Mutational analysis of a nanobody against an Alcanivorax DNA-binding response regulator

Target, a DNA-binding response regulator from unclassified Alcanivorax (possibly a single domain): MKMPARLLVIEDDSVLSGHLLDYFSERHYLVSVCAEGPAGLDAATAGDYDLVLLDILLPGLNGLELLNALRQQSSVPVIVVSALGDEQARIQGLINGADDYLPKPFSMAELAVRVDAVCAGTGASGRAAMGISG

Starting nanobody and initial parent, numbered sequentially along the chain: QVQLVETGGGSVQAGDSLTLSCAASERISSIQGVGWYRQVPGKEREPVAALHVLVDRPNYADSVEGRFTISRDNAKNTMYLRMSSLKPEDTAVYYCAAAVLNPRGYLKDYWGQGTQVTVSS

Folding the sequences together gives this model.
């Protein structure tokens, strides 16, 4: 049993994280934002999140190392979002344990589809029945 | 640690109304979401109603939409479930839950112990 889906955003760009917070809050997601890698790792492992949106290009921290460390402690779904859009960067994110990879720039609508798909796959198969009519 | 306590359960007749209350043991300024769940013996808990605090928007299970109303009183640190037009199938143990952003900056779920609601035909 769970409340509305809980998203953790690990992103140092406050304009982007603010847009993510507003957009997904309006869609009934509970959104937390961490601007720093170590705090984000702590939140992802100790908190009760359904999905992590991780920017691997964080200042002073390799986000792939963060993802590796997370995977030693948690299977929480992770979507990597990154300006590194080439095929090698995407493959490396998936090897390190990301569930999806979305290059910047992206539309919020495209991200929302991916977020919804991942959250439905985490055992929310009755998600459409949870007060979603029509 | 945050503790949630439900009150207001009891036995009523079909068609009656009942209001459940959920009080937190201490003032919580960082609640991000609140919800009510119910459980019939032998089944998993199912969500009934949820409220996103930031946008102040409720969401309801199809089976209760139009009959139940979730609300929150920030001054009293209490959330409510007003249940009207009760049916025998609403019989269950009702749990409140809260998603709280703790001082370290991450979200944790807290649950109440449950209160019995019994609806007789």

All structures and binding outcomes here are computational predictions, and none has been measured experimentally.

Step 1. The binder receives Gly33→Gln in CDR1 and Leu107→Ile in CDR3. Gly33 grazes target Leu30, while Leu107 contacts target Arg6, Leu30 and Tyr49 and forms backbone hydrogen bonds to Asp48 and Tyr49. After these mutations, the binder shows a predicted loss in affinity relative to the parent. The pose shifts and Gln33 reaches target Pro4 and Leu30, but Ile107 retains only Arg6 and binder Lys108 loses its salt bridge to target Asp48. Weaker CDR3 anchoring may be responsible.

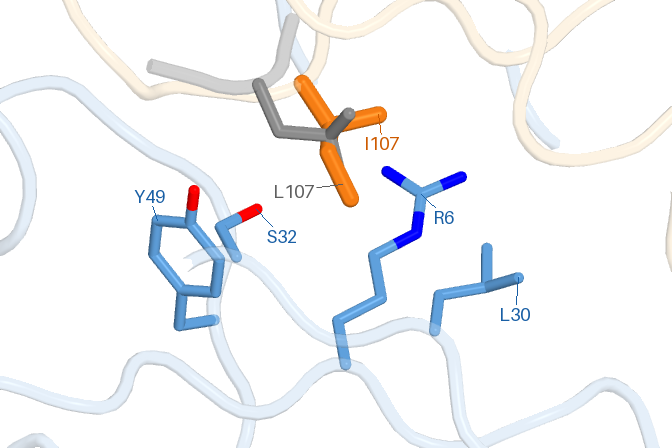
Leu107→Ile beside target Arg6, Leu30 and Tyr49, with the old side chain gray, the new one orange and target residues blue. Here and below, any dashes link polar atoms that lie close in one sampled model; the text follows the consensus of the predictions, so the two can differ.

Step 2. His52→Asn in CDR2 accompanies Leu107→Ile. His52 lies against target Ser25, His28 and Leu30 and hydrogen-bonds to the Tyr29 backbone. With this pair, the modelled association seems to deteriorate. Asn52 bonds to the target backbone at Ser25 and Tyr29 but leaves His28, and Ile107 leaves Leu30. The extra hydrogen bond apparently cannot replace the lost packing.

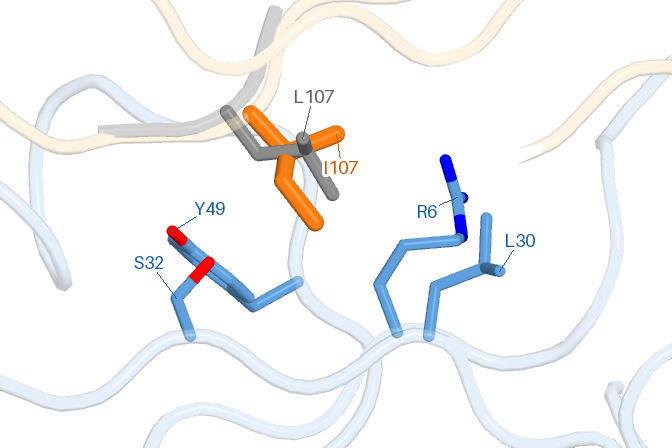
Leu107→Ile near target Arg6, Leu30 and Tyr49.

Step 3. Gly33→Tyr is combined with Val55→Tyr in CDR2, where valine rests on target Ser25 and Glu26. The variant is predicted to engage the target far less strongly than the parent. No reliable binding mode emerges, perhaps because one or both rings crowd sites that held small residues.

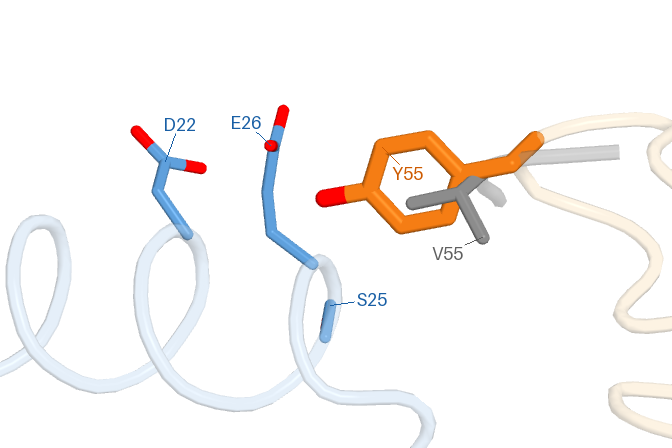
Val55→Tyr near target Ser25 and Glu26.

Step 4. Tyr106→Met and Asp109→His alter CDR3. Tyr106 covers target Ala43, Ala46, Gly47 and Tyr49, while Asp109 forms a salt bridge with target Arg6. Grafting both onto the parent greatly loosens its predicted grip. The complex cannot be placed with confidence, plausibly because a broad ring and a complementary charge disappear together.

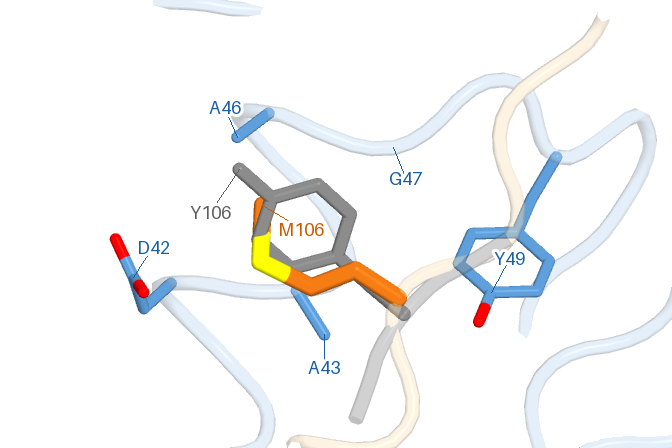
Tyr106→Met near target Ala43, Ala46 and Tyr49.

Step 5. Val55→Lys and Tyr106→Thr replace the residues lying on the target's Ser25–Glu26 and Ala43–Ala46 patches. Relative to the parent, they make the nanobody a much poorer predicted binder. Its placement is uncertain; threonine may be too small to cover the alanines, and lysine offers no evident rescue despite the acidic Glu26 nearby.

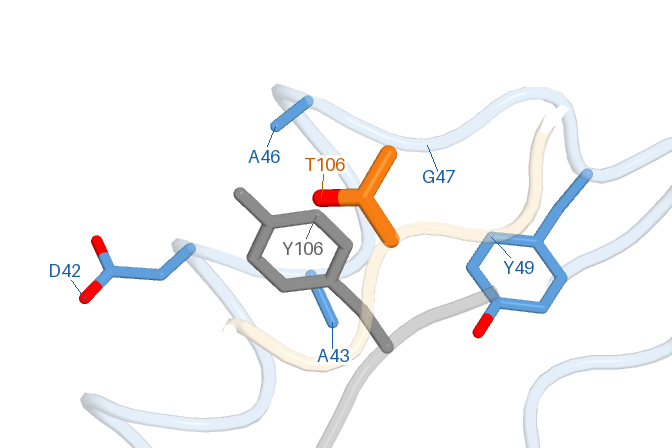
Tyr106→Thr near target Ala43, Ala46 and Tyr49.

Step 6. Gly33→Gln is paired with Gly105→Leu in CDR3, where glycine only brushes target Tyr49. After these mutations, the binder shows a predicted gain in affinity and becomes the parent. In a shifted pose, Gln33 meets target Pro4 and Leu30, while Leu105 contacts Cys34 and bonds through its backbone to Tyr49. Binder Leu54 reaches target Leu21, Tyr106 hydrogen-bonds to target Asp42, and Leu107 trades its backbone bonds for one to target Gly47. Added nonpolar contact probably helps, though neither mutation is isolated.

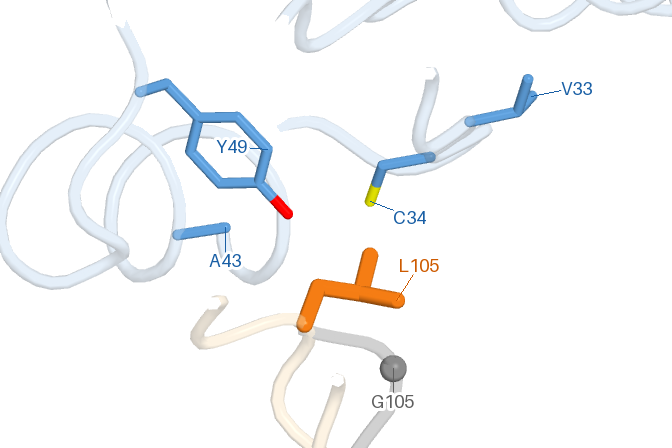
Gly105→Leu near target Cys34, Ala43 and Tyr49.

Step 7. His52→Asn and Val55→Ala shrink CDR2 residues that together span target Ser25, Glu26 and His28 to Leu30. With both, the modelled association seems to deteriorate sharply. No dependable pose remains, suggesting that this helix end and adjoining loop need fuller coverage.

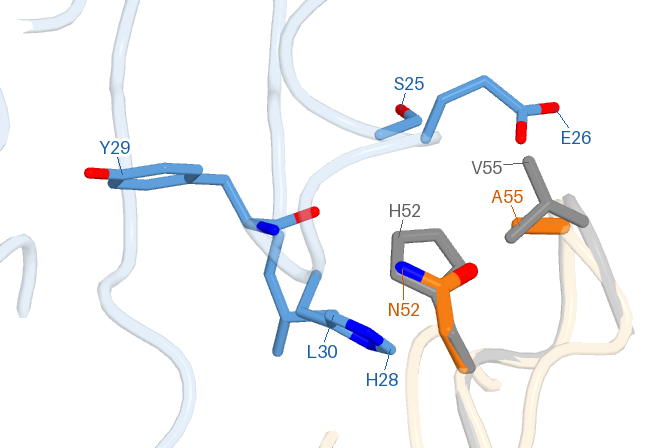
His52→Asn and Val55→Ala, overlaid on the parent's pose, near target Ser25, His28 and Leu30.

Step 8. Arg57→Val and Asn59→Phe alter CDR2. Arg57 binds target Glu26 through a salt bridge and a hydrogen bond to its backbone, and also touches His28; Asn59 contacts target Met1. The variant is predicted to engage the target less strongly than the parent. Phe59 spreads over target Met1, Pro4 and His28, but Val57 scarcely reaches Glu26. The lost polar pairing likely outweighs the new aromatic contact.

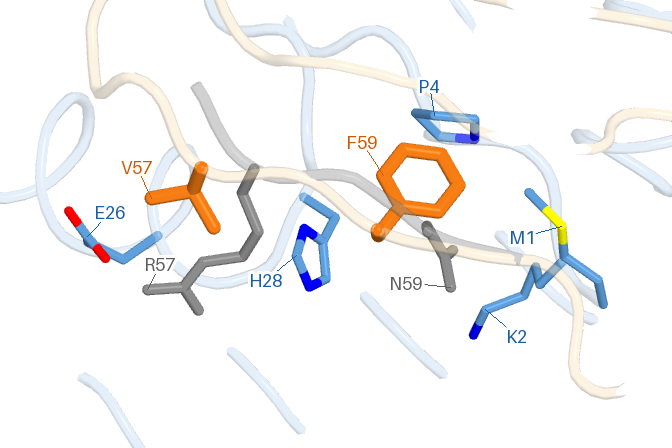
Arg57→Val and Asn59→Phe near target Met1, Glu26 and His28.

Step 9. Leu54→Ile in CDR2 joins Leu107→Ile. Leu54 contacts target Leu21, while Leu107 now contacts target Arg6 and Tyr49 and bonds to the Gly47 backbone. Grafting the pair onto the parent loosens its predicted grip. Ile54 hardly reaches Leu21, and Ile107 keeps its packing but loses the bond. Branching nearer the backbone may fit position 54 poorly.

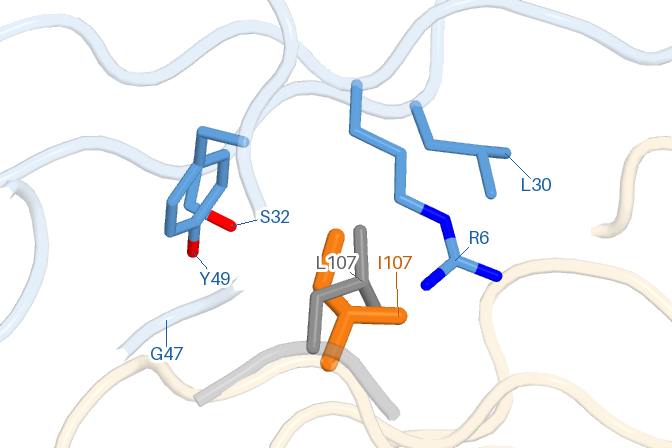
Leu107→Ile near target Arg6, Gly47 and Tyr49.

Step 10. Gly35→Ser, at a CDR1 position without steady target contact, is tried with Leu107→Ile. Relative to the parent, the pair makes the nanobody a better predicted binder, and both mutations are carried forward. Ser35 skims target Met3, Ile107 preserves leucine's contacts, including the Gly47 bond, and binder Gln32 gains target Leu30. These small differences explain little, but the effect of isoleucine appears to depend on its context.

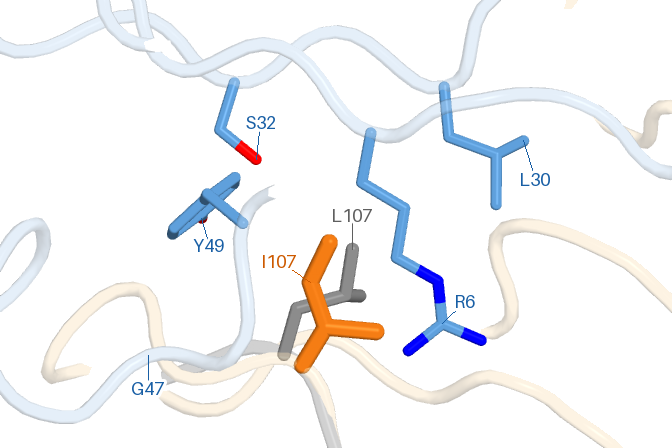
Leu107→Ile with target Arg6, Leu30, Gly47 and Tyr49.

Step 11. Tyr106→Arg and Asp109→Glu are introduced. Tyr106 hydrogen-bonds to target Asp42 and covers Ala43, Ala46 and Gly47; Asp109 pairs with target Arg6. After these mutations, the binder shows a predicted loss in affinity. Glu109 keeps the salt bridge and Arg106 forms another with target Asp48, but of tyrosine's partners only Ala46 remains, and binder Ile107 loses its Gly47 bond. Charge seems a poor substitute for the ring.

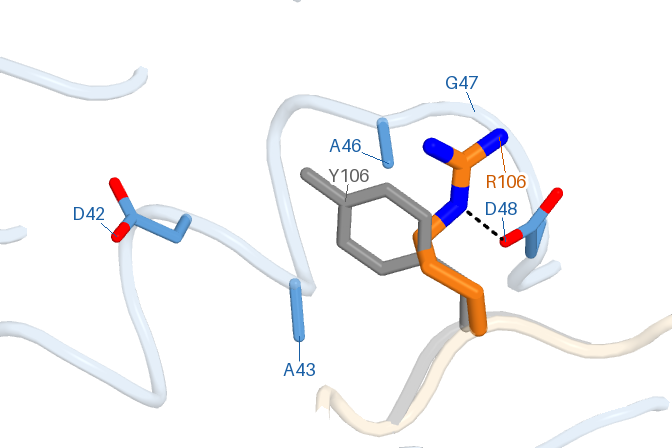
Tyr106→Arg near target Asp42, Ala46 and Asp48.

Step 12. His52→Leu replaces the ring bonded to the target's Tyr29 backbone, and Ala99→Lys replaces a CDR3 residue lightly touching target Arg6 and Leu30. With these, the modelled association seems to deteriorate severely. No trustworthy complex results. Leucine's side chain cannot hydrogen-bond, and lysine may be repelled by Arg6.

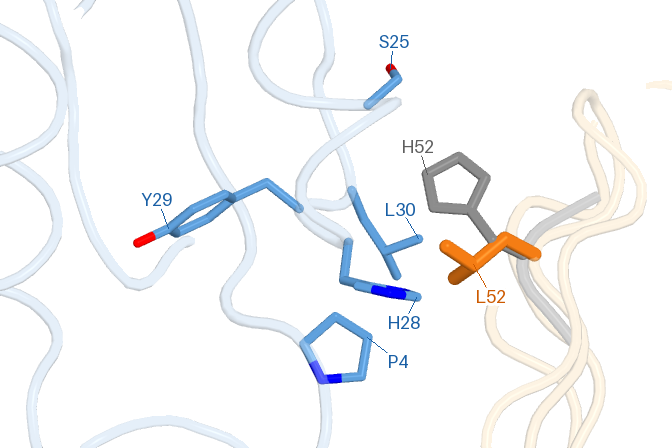
His52→Leu, overlaid on the parent's pose, near target Ser25, His28 and Tyr29.

Step 13. Ser35→Asp and Asn59→Ser change residues beside target Met3 and Met1, respectively. The variant is predicted to engage the target about as strongly as the parent, which is retained. Asp35 sits more firmly against Met3 while Ser59 largely withdraws from Met1, so the changes may offset each other.

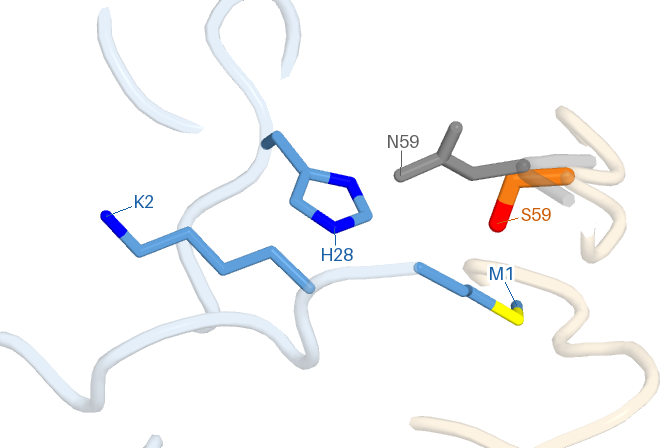
Asn59→Ser near target Met1 and His28.

Step 14. Val55→Ala and Leu105→Gly trim the side chains contacting target Ser25 and Glu26, and Cys34, respectively. Grafting both onto the parent greatly loosens its predicted grip. Ala55 only grazes Ser25, and Gly105 keeps its backbone bond to target Tyr49 but loses Cys34. Binder Tyr106 and Ile107 also lose their hydrogen bonds, suggesting that the trimmed side chains help seat the loops.

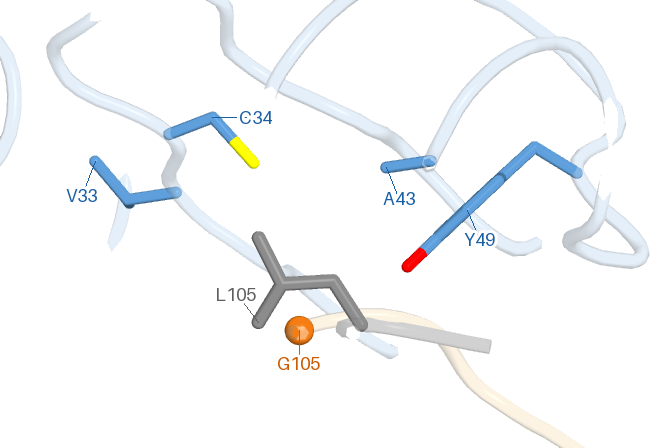
Leu105→Gly near target Cys34 and Tyr49.

Step 15. Tyr106→Thr removes the ring lying across target Asp42, Ala43, Ala46 and Gly47, while Lys108→Tyr replaces a CDR3 residue that now lacks steady contact. Relative to the parent, they make the nanobody a much poorer predicted binder. Thr106 reaches only Ala46 and Gly47, Tyr108 finds no stable partner, and binder Ile107 loses its Gly47 bond. A neighboring ring apparently cannot stand in for Tyr106.

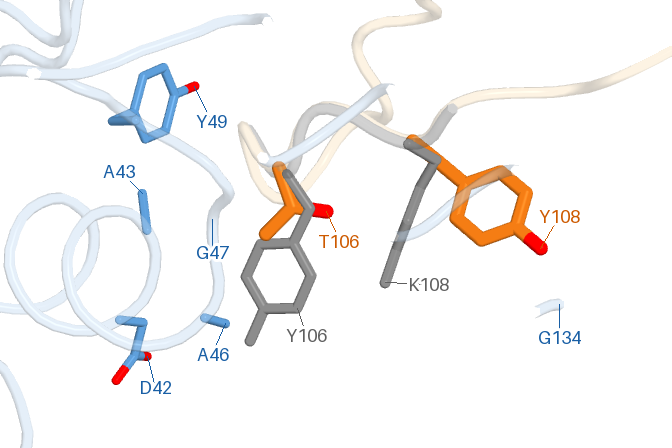
Tyr106→Thr and Lys108→Tyr near target Asp42, Ala46 and Gly47.

Step 16. Gln32→Arg in CDR1 accompanies Val100→Ile in CDR3. Gln32 touches target Leu30, whereas Val100 has no lasting target contact. After these mutations, the binder shows a predicted gain in affinity and becomes the parent. Arg32 only skims Leu30 and Ile100 stays clear of the target, but binder Ile107 now reaches Leu30. The benefit may be indirect, through loop positioning.

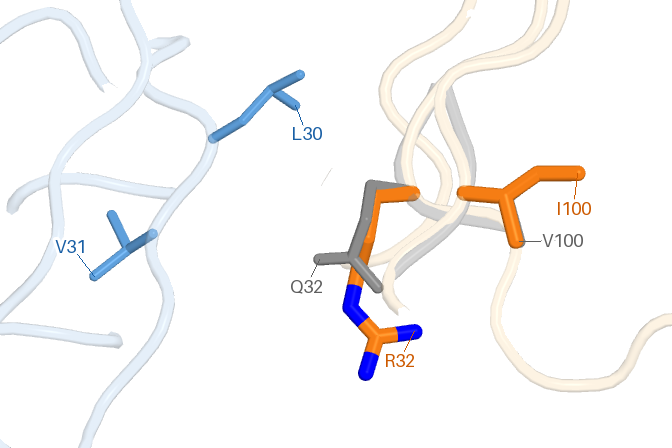
Gln32→Arg and Val100→Ile with target Leu30 and Val31.

Step 17. Asn59→Trp is combined with Leu101→His in CDR3. Asn59 contacts target Met1, and Leu101 lightly touches target Ser32 and Tyr49. With this pair, the modelled association seems to deteriorate markedly. The pose is unresolved, leaving open whether tryptophan's bulk or histidine's polarity is responsible.

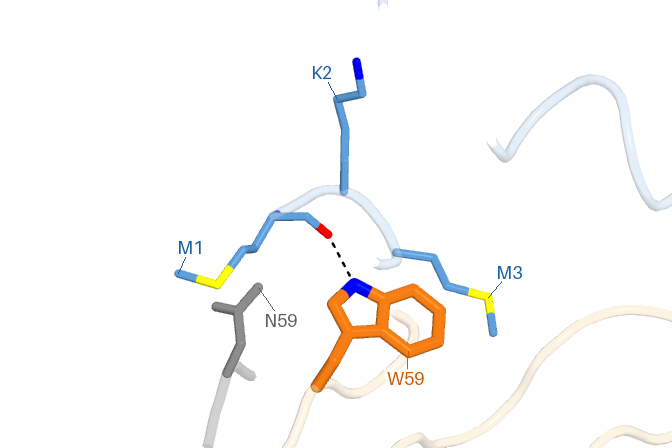
Asn59→Trp near target Met1, Lys2 and Met3.

Step 18. Asn59→Phe and Ala99→Tyr place rings where smaller residues lie beside target Met1 and beside Arg6 and Leu30. The variant is predicted to engage the target far less strongly than the parent. The pose shifts: Phe59 moves to target Arg27 and His28, and Tyr99 meets Leu30. Binder Gln33, Tyr37 and His52 lose target Pro4, Ala128 and Ser25, respectively, suggesting that the added bulk displaces the nanobody.

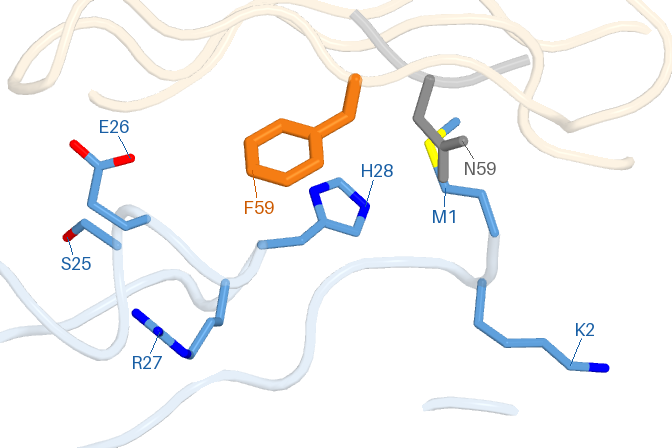
Asn59→Phe near target Met1, Arg27 and His28.

The best design is that of step 16, carrying Gln32→Arg, Gly33→Gln, Gly35→Ser, Val100→Ile, Gly105→Leu and Leu107→Ile. It is predicted to bind far better than the starting nanobody, through a confidently modelled interface.

Final sequence: QVQLVETGGGSVQAGDSLTLSCAASERISSIRQVSWYRQVPGKEREPVAALHVLVDRPNYADSVEGRFTISRDNAKNTMYLRMSSLKPEDTAVYYCAAAILNPRLYIKDYWGQGTQVTVSS

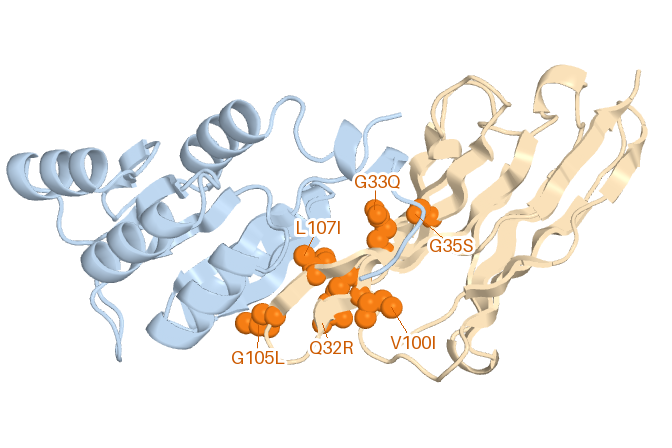
The final complex, with the target pale blue, the binder pale orange and side chains that differ from the start as orange spheres.

The predictions favor a CDR3 with leucine at 105 against target Cys34, tyrosine at 106 across target Asp42, Ala43, Ala46 and Gly47, and a branched aliphatic residue at 107 on target Arg6, Leu30 and Tyr49, its backbone bonded to Gly47. Binder Asp109 and Arg104 complement target Arg6 and Asp42. In CDR2, they favor histidine at 52 for packing and a bond to the target's Tyr29 backbone, leucine at 54 on target Leu21, valine at 55 on target Ser25 and Glu26, and arginine at 57 paired with Glu26. Binder Gln33 covers target Pro4 and Leu30, while framework Tyr37 and Pro47 meet the target's N-terminal methionines.

They disfavor replacing His52, Val55 or Tyr106, removing the charge at 57 or 109, and placing aromatic residues at 59 or large ones at 99. Because every step changes a pair of residues, these preferences for individual positions remain inferences.